# Designing a minibinder against SdhE

The target is the FAD assembly factor SdhE: MQPEYSVDPTTDSSVKTHQSDPANRARLRWRARRGLLENDLILTRFLDAHEEELTDEEVDALTRLLDLADNPLMDLLLGRAEPEGEVDLPHVRALVARLRQA

The starting minibinder is: SNYELEKIKQEIIKILEKNVKKDTDDELYSKIFYYYKILRKKGYSKQDADNIMDDVTDVLVALKAQ

A model of the two together, with the target as the first chain:
Amino acid sequence: MQPEYSVDPTTDSSVKTHQSDPANRARLRWRARRGLLENDLILTRFLDAHEEELTDEEVDALTRLLDLADNPLMDLLLGRAEPEGEVDLPHVRALVARLRQA
Amino acid sequence: SNYELEKIKQEIIKILEKNVKKDTDDELYSKIFYYYKILRKKGYSKQDADNIMDDVTDVLVALKAQ
């Protein structure tokens, strides 16, 4: 007997995600506009390239980063610091690595 | 206060209604972000300011659909 894969939401492109809703994408972009030029450039460039493909896990990671104050966020984006405390999570670390490549 | 936040939200919405058809997205973001910075400088939390911006963004999406 072979397992059926018809209910695997991570591989089915018809599954609704946070990013499938244009309003959710717009809210995320708005939260990403921080007022520090370097942060805004990095985050906007990343969202221009990737916003429609972000998984819910990646949206959660980005939301956690966007809760940081502007200077700690800038230090993470520029590689001056590593995630610590409540943002020291595997999916957050993975997203930080992607943001640094953008 | 909630009254001050609601008043600022309605001011932003009026600006969007006036400009949505003629402004670029960058121009609209600049106008709205100016108010976001005012809220934060007044001492409103990031969450309070973000909640206003979520509401404002919903209005902007609806206005652009017209």

All structures and binding effects here are computed rather than measured, so they may be mistaken.

Variant 1. The mutation p.Asp58Met, in the binder's third helix, comes out behind the starting design in the prediction. It trades a negative charge for a flexible, nonpolar side chain. Neither design can be placed reliably on the target, so no contact explains the result. The start remains the parent, the best design so far and the one that receives the next mutation.

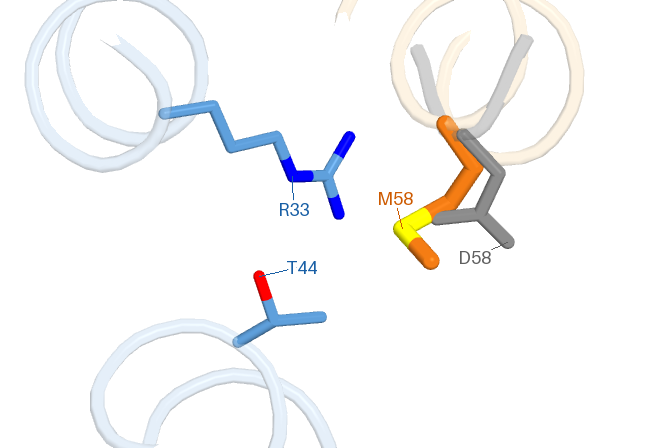
The p.Asp58Met site near target Arg33 and Thr44, with the old binder laid onto the new pose, the old side chain gray, the new one orange and target residues blue. Only one of the repeated predictions is pictured each time, with dashes for its possible hydrogen bonds; the text counts only contacts that most of the models share.

Variant 2. For p.Val20Leu, in the first helix, the predicted effect is negative. Leucine keeps the position hydrophobic while adding a carbon and moving the branch away from the backbone. The binding mode is uncertain with either residue, leaving the cause open.

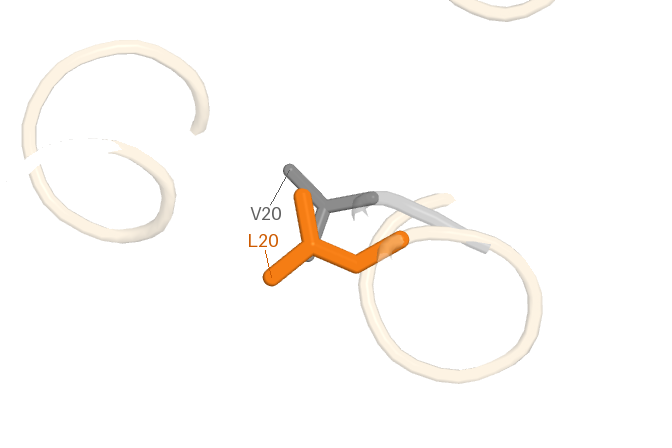
The p.Val20Leu site, with the old binder laid onto the new pose and no target residue close enough to draw.

Variant 3. With p.Lys46Leu in the third helix, the binder underperforms the parent in silico. A long, positively charged side chain becomes a shorter, oily one, but there is no dependable interface on which to judge that exchange.

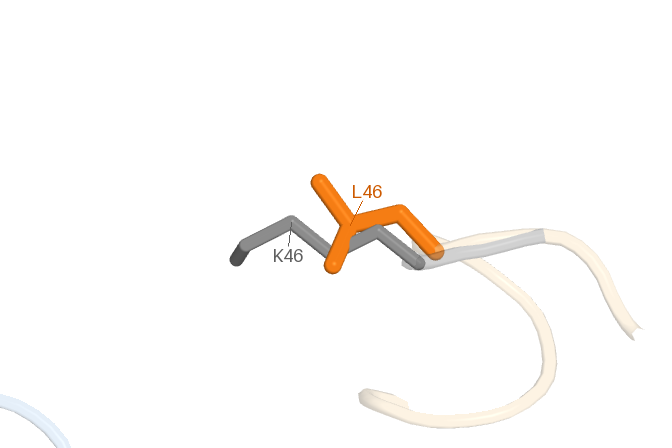
A close-up of p.Lys46Leu, with the old binder overlaid on the new pose and no target residue within range.

Variant 4. The combination of p.Phe33Glu, p.Lys46His and p.Met53Trp is inferior to the parent by the score. The second helix swaps an aromatic ring for an acid, and the third gains two ring-bearing side chains. The complex stays unresolved, and no single mutation can be blamed.

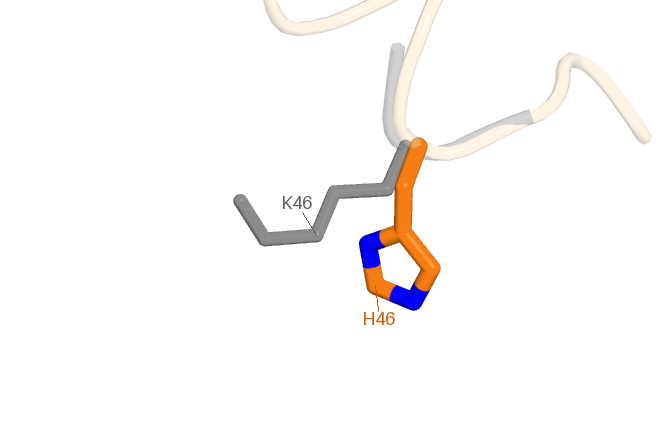
The p.Lys46His site, with the old binder laid onto the new pose and no target residue near enough to show.

Variant 5. Next, p.Lys46Tyr comes out behind in the prediction. Tyrosine offers a ring and a hydroxyl in place of lysine's charge, yet the binder still finds no well-defined position on SdhE.

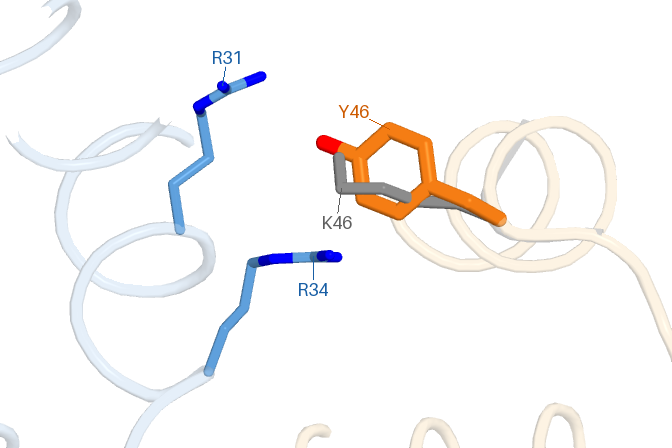
The p.Lys46Tyr site beside target Arg31 and Arg34, with the old binder overlaid on the new pose.

Variant 6. The predicted effect of p.Asp54Ser, in the third helix, is negative. Serine can form hydrogen bonds but lacks aspartate's charge. Whether that matters here is unclear, since neither model gives trustworthy contacts.

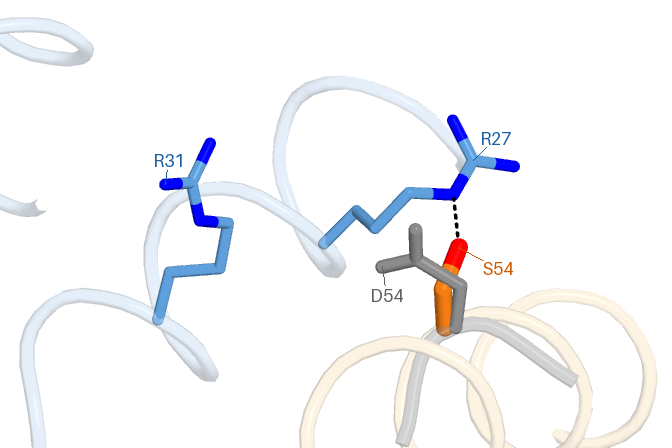
A close-up of p.Asp54Ser with target Arg27 and Arg31.

Variant 7. Toward the end of the third helix, p.Val61Tyr underperforms in silico. Replacing a compact, branched side chain with a large aromatic one leaves the placement on the target in doubt.

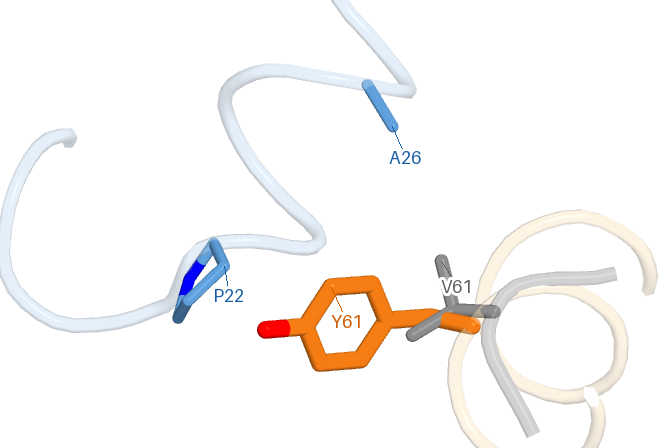
The p.Val61Tyr site with target Pro22 and Ala26.

Variant 8. In the second helix, p.Tyr29Arg is inferior by the score. It exchanges an aromatic surface for a flexible positive charge, again without a credible interface to interpret. The starting design is still the parent.

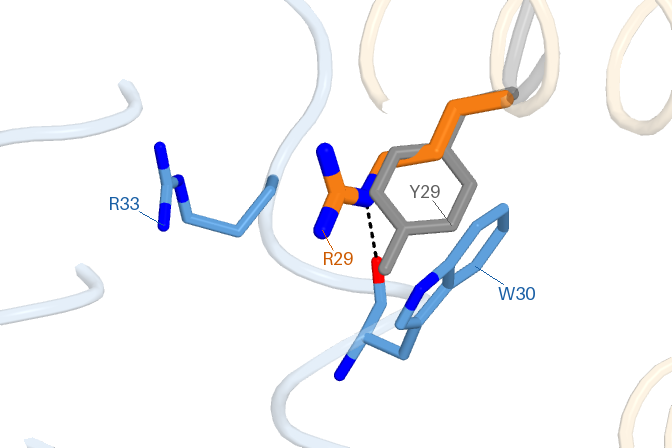
The p.Tyr29Arg site near target Trp30 and Arg33, with the old binder laid onto the new pose.

Variant 9. Together, p.Tyr29Ile, p.Asp50Arg and p.Val61Ile come out ahead in the prediction, and the binder now takes a defined position. Its Ile29 rests against target Arg29 and Trp30. Binder Arg50 lies against that same tryptophan and hydrogen-bonds to its backbone, while binder Ile61 meets target Ala23, Ala26 and Arg27. The isoleucines plausibly suit the nonpolar parts of this target helix, including the carbon stems of its arginines, but the credit cannot be divided. All three mutations pass into the new parent.

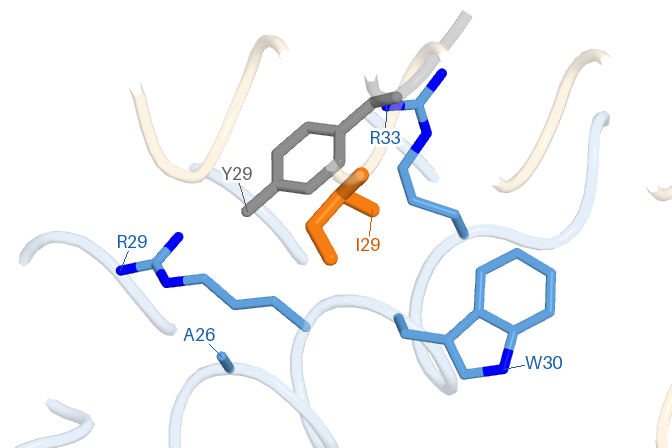
A close-up of p.Tyr29Ile with target Ala26, Arg29, Trp30 and Arg33.

Variant 10. On this parent, p.Ile29Trp has a strongly negative predicted effect. Isoleucine sits against target Arg29 and Trp30, whereas the tryptophan version cannot be positioned with confidence. The larger side chain may be hard to accommodate in this parent's interface, though no reliable structure shows a clash.

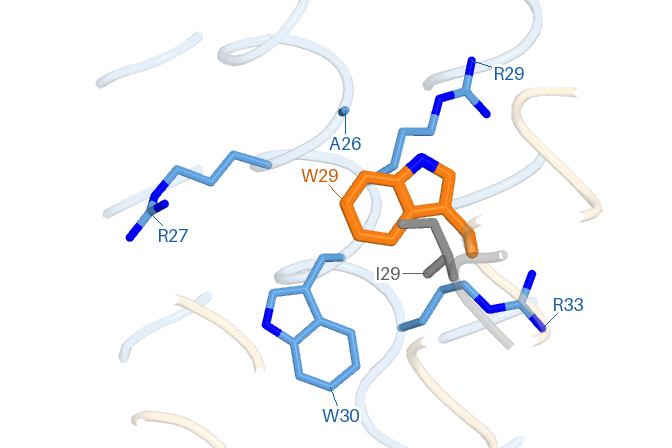
The p.Ile29Trp site with target Ala26, Arg27, Arg29, Trp30 and Arg33.

Variant 11. With p.Arg50Trp, the design comes out far behind in the prediction. The parent's arginine both touches target Trp30 and hydrogen-bonds to its backbone, and the variant has no settled binding mode. A rigid double ring may be too bulky where a flexible chain fits.

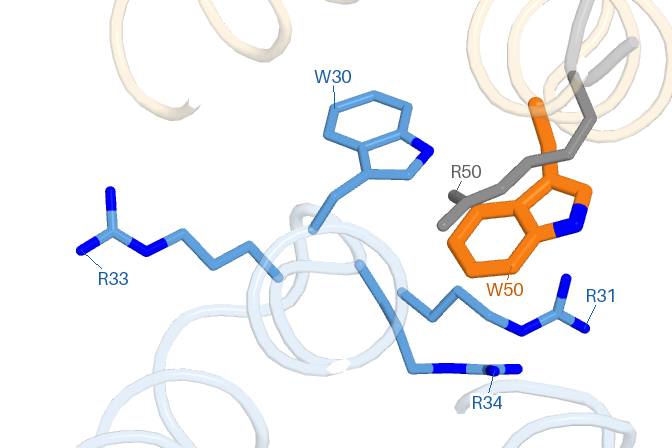
A close-up of p.Arg50Trp with target Trp30, Arg31, Arg33 and Arg34.

Variant 12. At the same position, p.Arg50Ile outperforms the parent in silico. Isoleucine gives up the backbone hydrogen bond but stays against target Trp30. Elsewhere, binder Asp26 gains a salt bridge to target Arg33, and binder Asp54 gains one to target Arg31 along with contact to target Arg27. In exchange, binder Phe33 leaves target Trp30, and binder Ile61 leaves target Ala23 and Arg27. A compact, neutral side chain probably suits this arginine-rich patch better than another positive charge does. This variant becomes the parent.

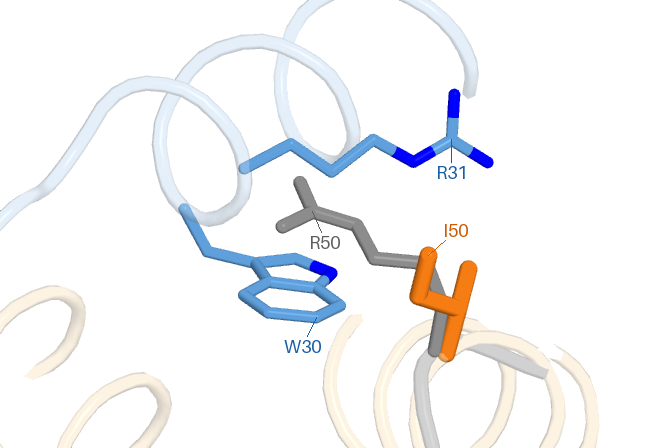
The p.Arg50Ile site beside target Trp30 and Arg31, with the old binder overlaid on the new pose.

Variant 13. The set p.Asp26Ala, p.Ile29Leu and p.Tyr36Arg is far inferior by the score. In the parent, Asp26 pairs with target Arg33, while Ile29 and Tyr36 both touch target Trp30. The variant has no reliable placement. Removing an acid and adding an arginine could be unfavorable against a positive surface, and reshaping position 29 could also matter, but these effects cannot be separated.

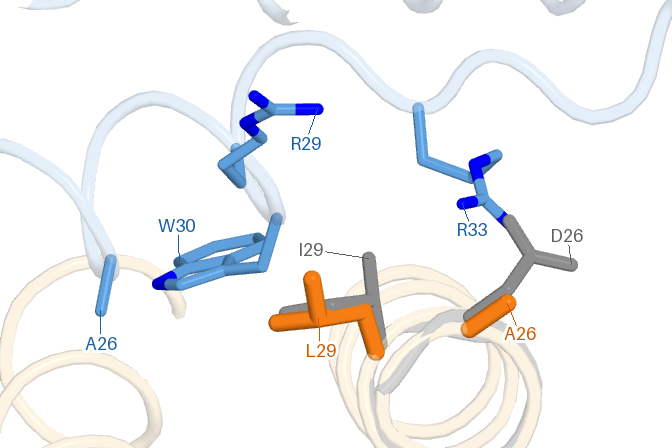
The p.Ile29Leu and p.Asp26Ala sites with target Ala26, Arg29, Trp30 and Arg33, with the variant laid onto the parent's pose.

Variant 14. Combining p.Ile32Lys, p.Ile50Asn and p.Asp54Glu gives a large negative predicted effect. Both of these parent isoleucines contact target Trp30, and binder Asp54 hydrogen-bonds to it while engaging target Arg27 and Arg31. After the mutations, the arrangement becomes uncertain. Polar replacements may spoil the hydrophobic surroundings of the tryptophan, and the longer glutamate may misplace its charge, although none is tested alone.

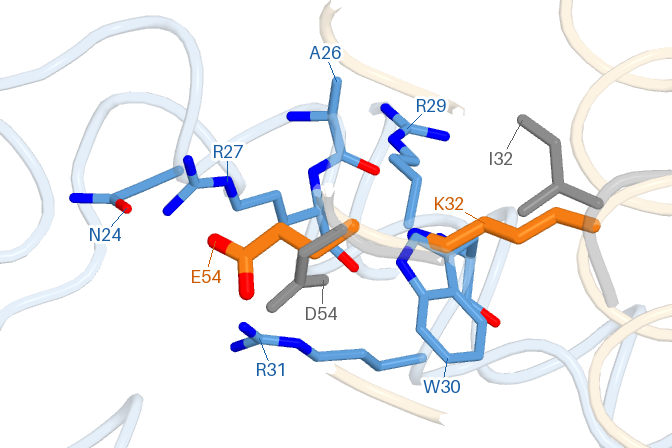
The p.Asp54Glu and p.Ile32Lys sites near target residues including Arg27, Trp30 and Arg31, with the variant laid onto the parent's pose.

Variant 15. On its own, p.Phe33Leu underperforms by a wide margin in silico. The binder's phenylalanine lies against target Arg33 and Arg34, and with leucine no convincing complex emerges. Hydrophobicity alone seems insufficient here, perhaps because a flat aromatic face makes a better partner for arginine's planar, charged group.

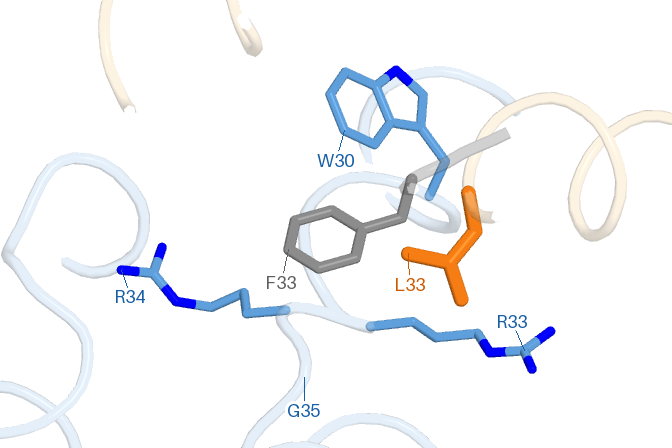
A close-up of p.Phe33Leu with target Trp30, Arg33, Arg34 and Gly35.

Variant 16. The mutation p.Phe33Tyr comes out behind the parent in the prediction. Tyrosine keeps the contacts with target Arg33 and Arg34 and adds a hydrogen bond to the backbone of the latter, so the contacts do not explain the decline. One possibility is that taking the hydroxyl out of water costs more than the new bond returns.

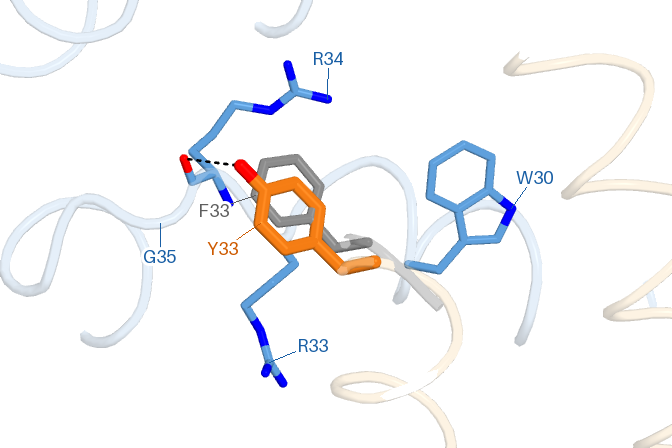
The p.Phe33Tyr site with target Trp30, Arg33, Arg34 and Gly35.

Variant 17. Applied to the current parent, p.Lys46Leu is far inferior by the score. The lysine only grazes target Asp67, yet replacing it leaves the binder without a dependable position. So light a contact hardly accounts for the drop, although opposite charges can attract without close packing.

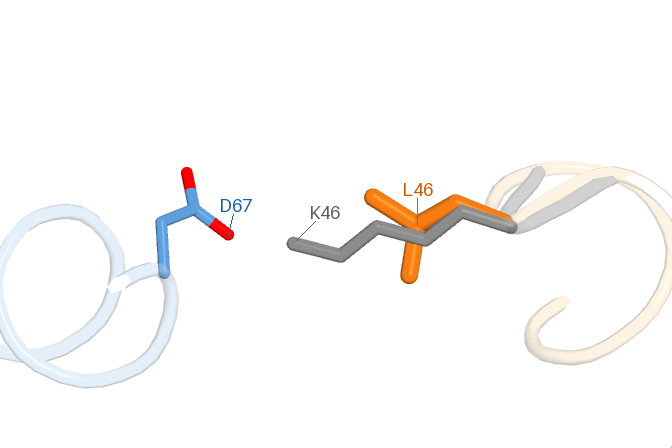
The p.Lys46Leu site near target Asp67, with the variant overlaid on the parent's pose.

Variant 18. Made on the parent that carries Ile50, p.Ile29Trp comes out far ahead in the prediction and is kept. Tryptophan retains isoleucine's contacts with target Arg29 and Trp30 and extends to target Ala26 and Arg33. Binder Phe33 also gains contact with target Trp30 and Arg31. The salt bridges from binder Asp26 and Asp54 are lost, though Asp26 now rests against target Arg33. Broader packing appears to outweigh those charge pairs. The same mutation falls far behind in variant 10, whose parent differs only in having Arg50, so the predicted value of this tryptophan depends on position 50.

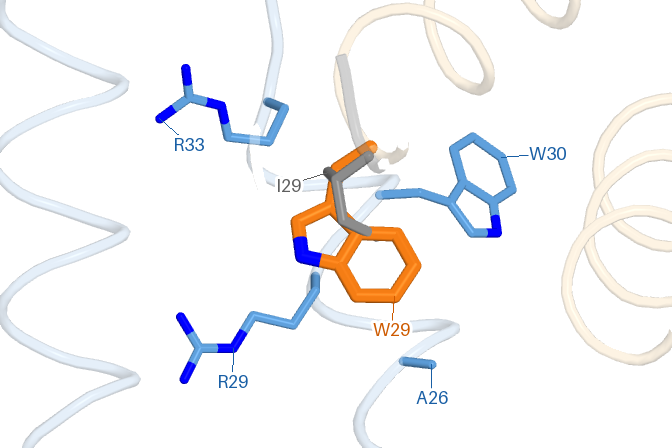
A close-up of p.Ile29Trp with target Ala26, Arg29, Trp30 and Arg33.

The best design overall is variant 18, which far outperforms the start in silico and has a confidently modelled interface. It carries p.Tyr29Trp, p.Asp50Ile and p.Val61Ile, giving this sequence: SNYELEKIKQEIIKILEKNVKKDTDDELWSKIFYYYKILRKKGYSKQDAINIMDDVTDVLIALKAQ

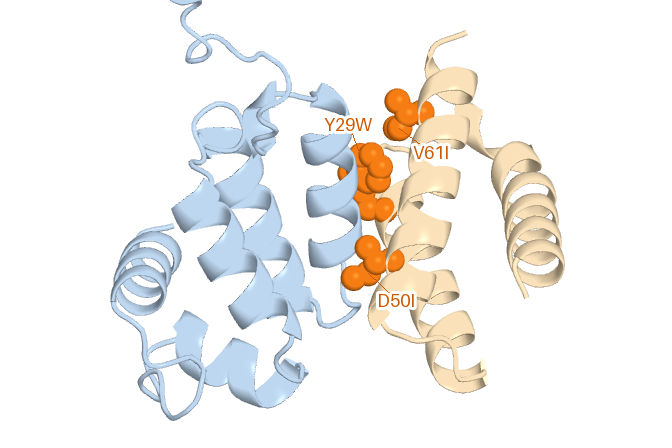
The whole final complex, with the target pale blue, the binder pale orange and side chains that differ from the start as orange spheres.

The predictions favor a binder whose second and third helices surround target Trp30. In the final model, binder Trp29, Ile32, Phe33, Tyr36, Ile50, Met53 and Thr57 all lie against it, and Asp54 supplies a hydrogen bond. The preferred pairing on the binder is a broad aromatic side chain at 29 with a compact hydrophobic one at 50. At 33, phenylalanine is favored over both leucine and tyrosine. Binder Ile61 is carried along, but it is never tested alone and is not among the final contacts.

Around this core, the models favor polar side chains that complement the target's charges. Binder Asp58 forms a salt bridge with target Arg27, which binder Asp54 also touches. Binder Asp26 and Ser30 meet target Arg33, the serine through a hydrogen bond, and binder Lys46 forms a salt bridge with target Asp67.

The predictions argue against replacing the binder's Lys46 or Phe33, putting tryptophan at 50, or combining Trp29 with Arg50. More tentatively, since the evidence comes from combined mutations, they also disfavor swapping the hydrophobic side chains around target Trp30 for charged or polar ones.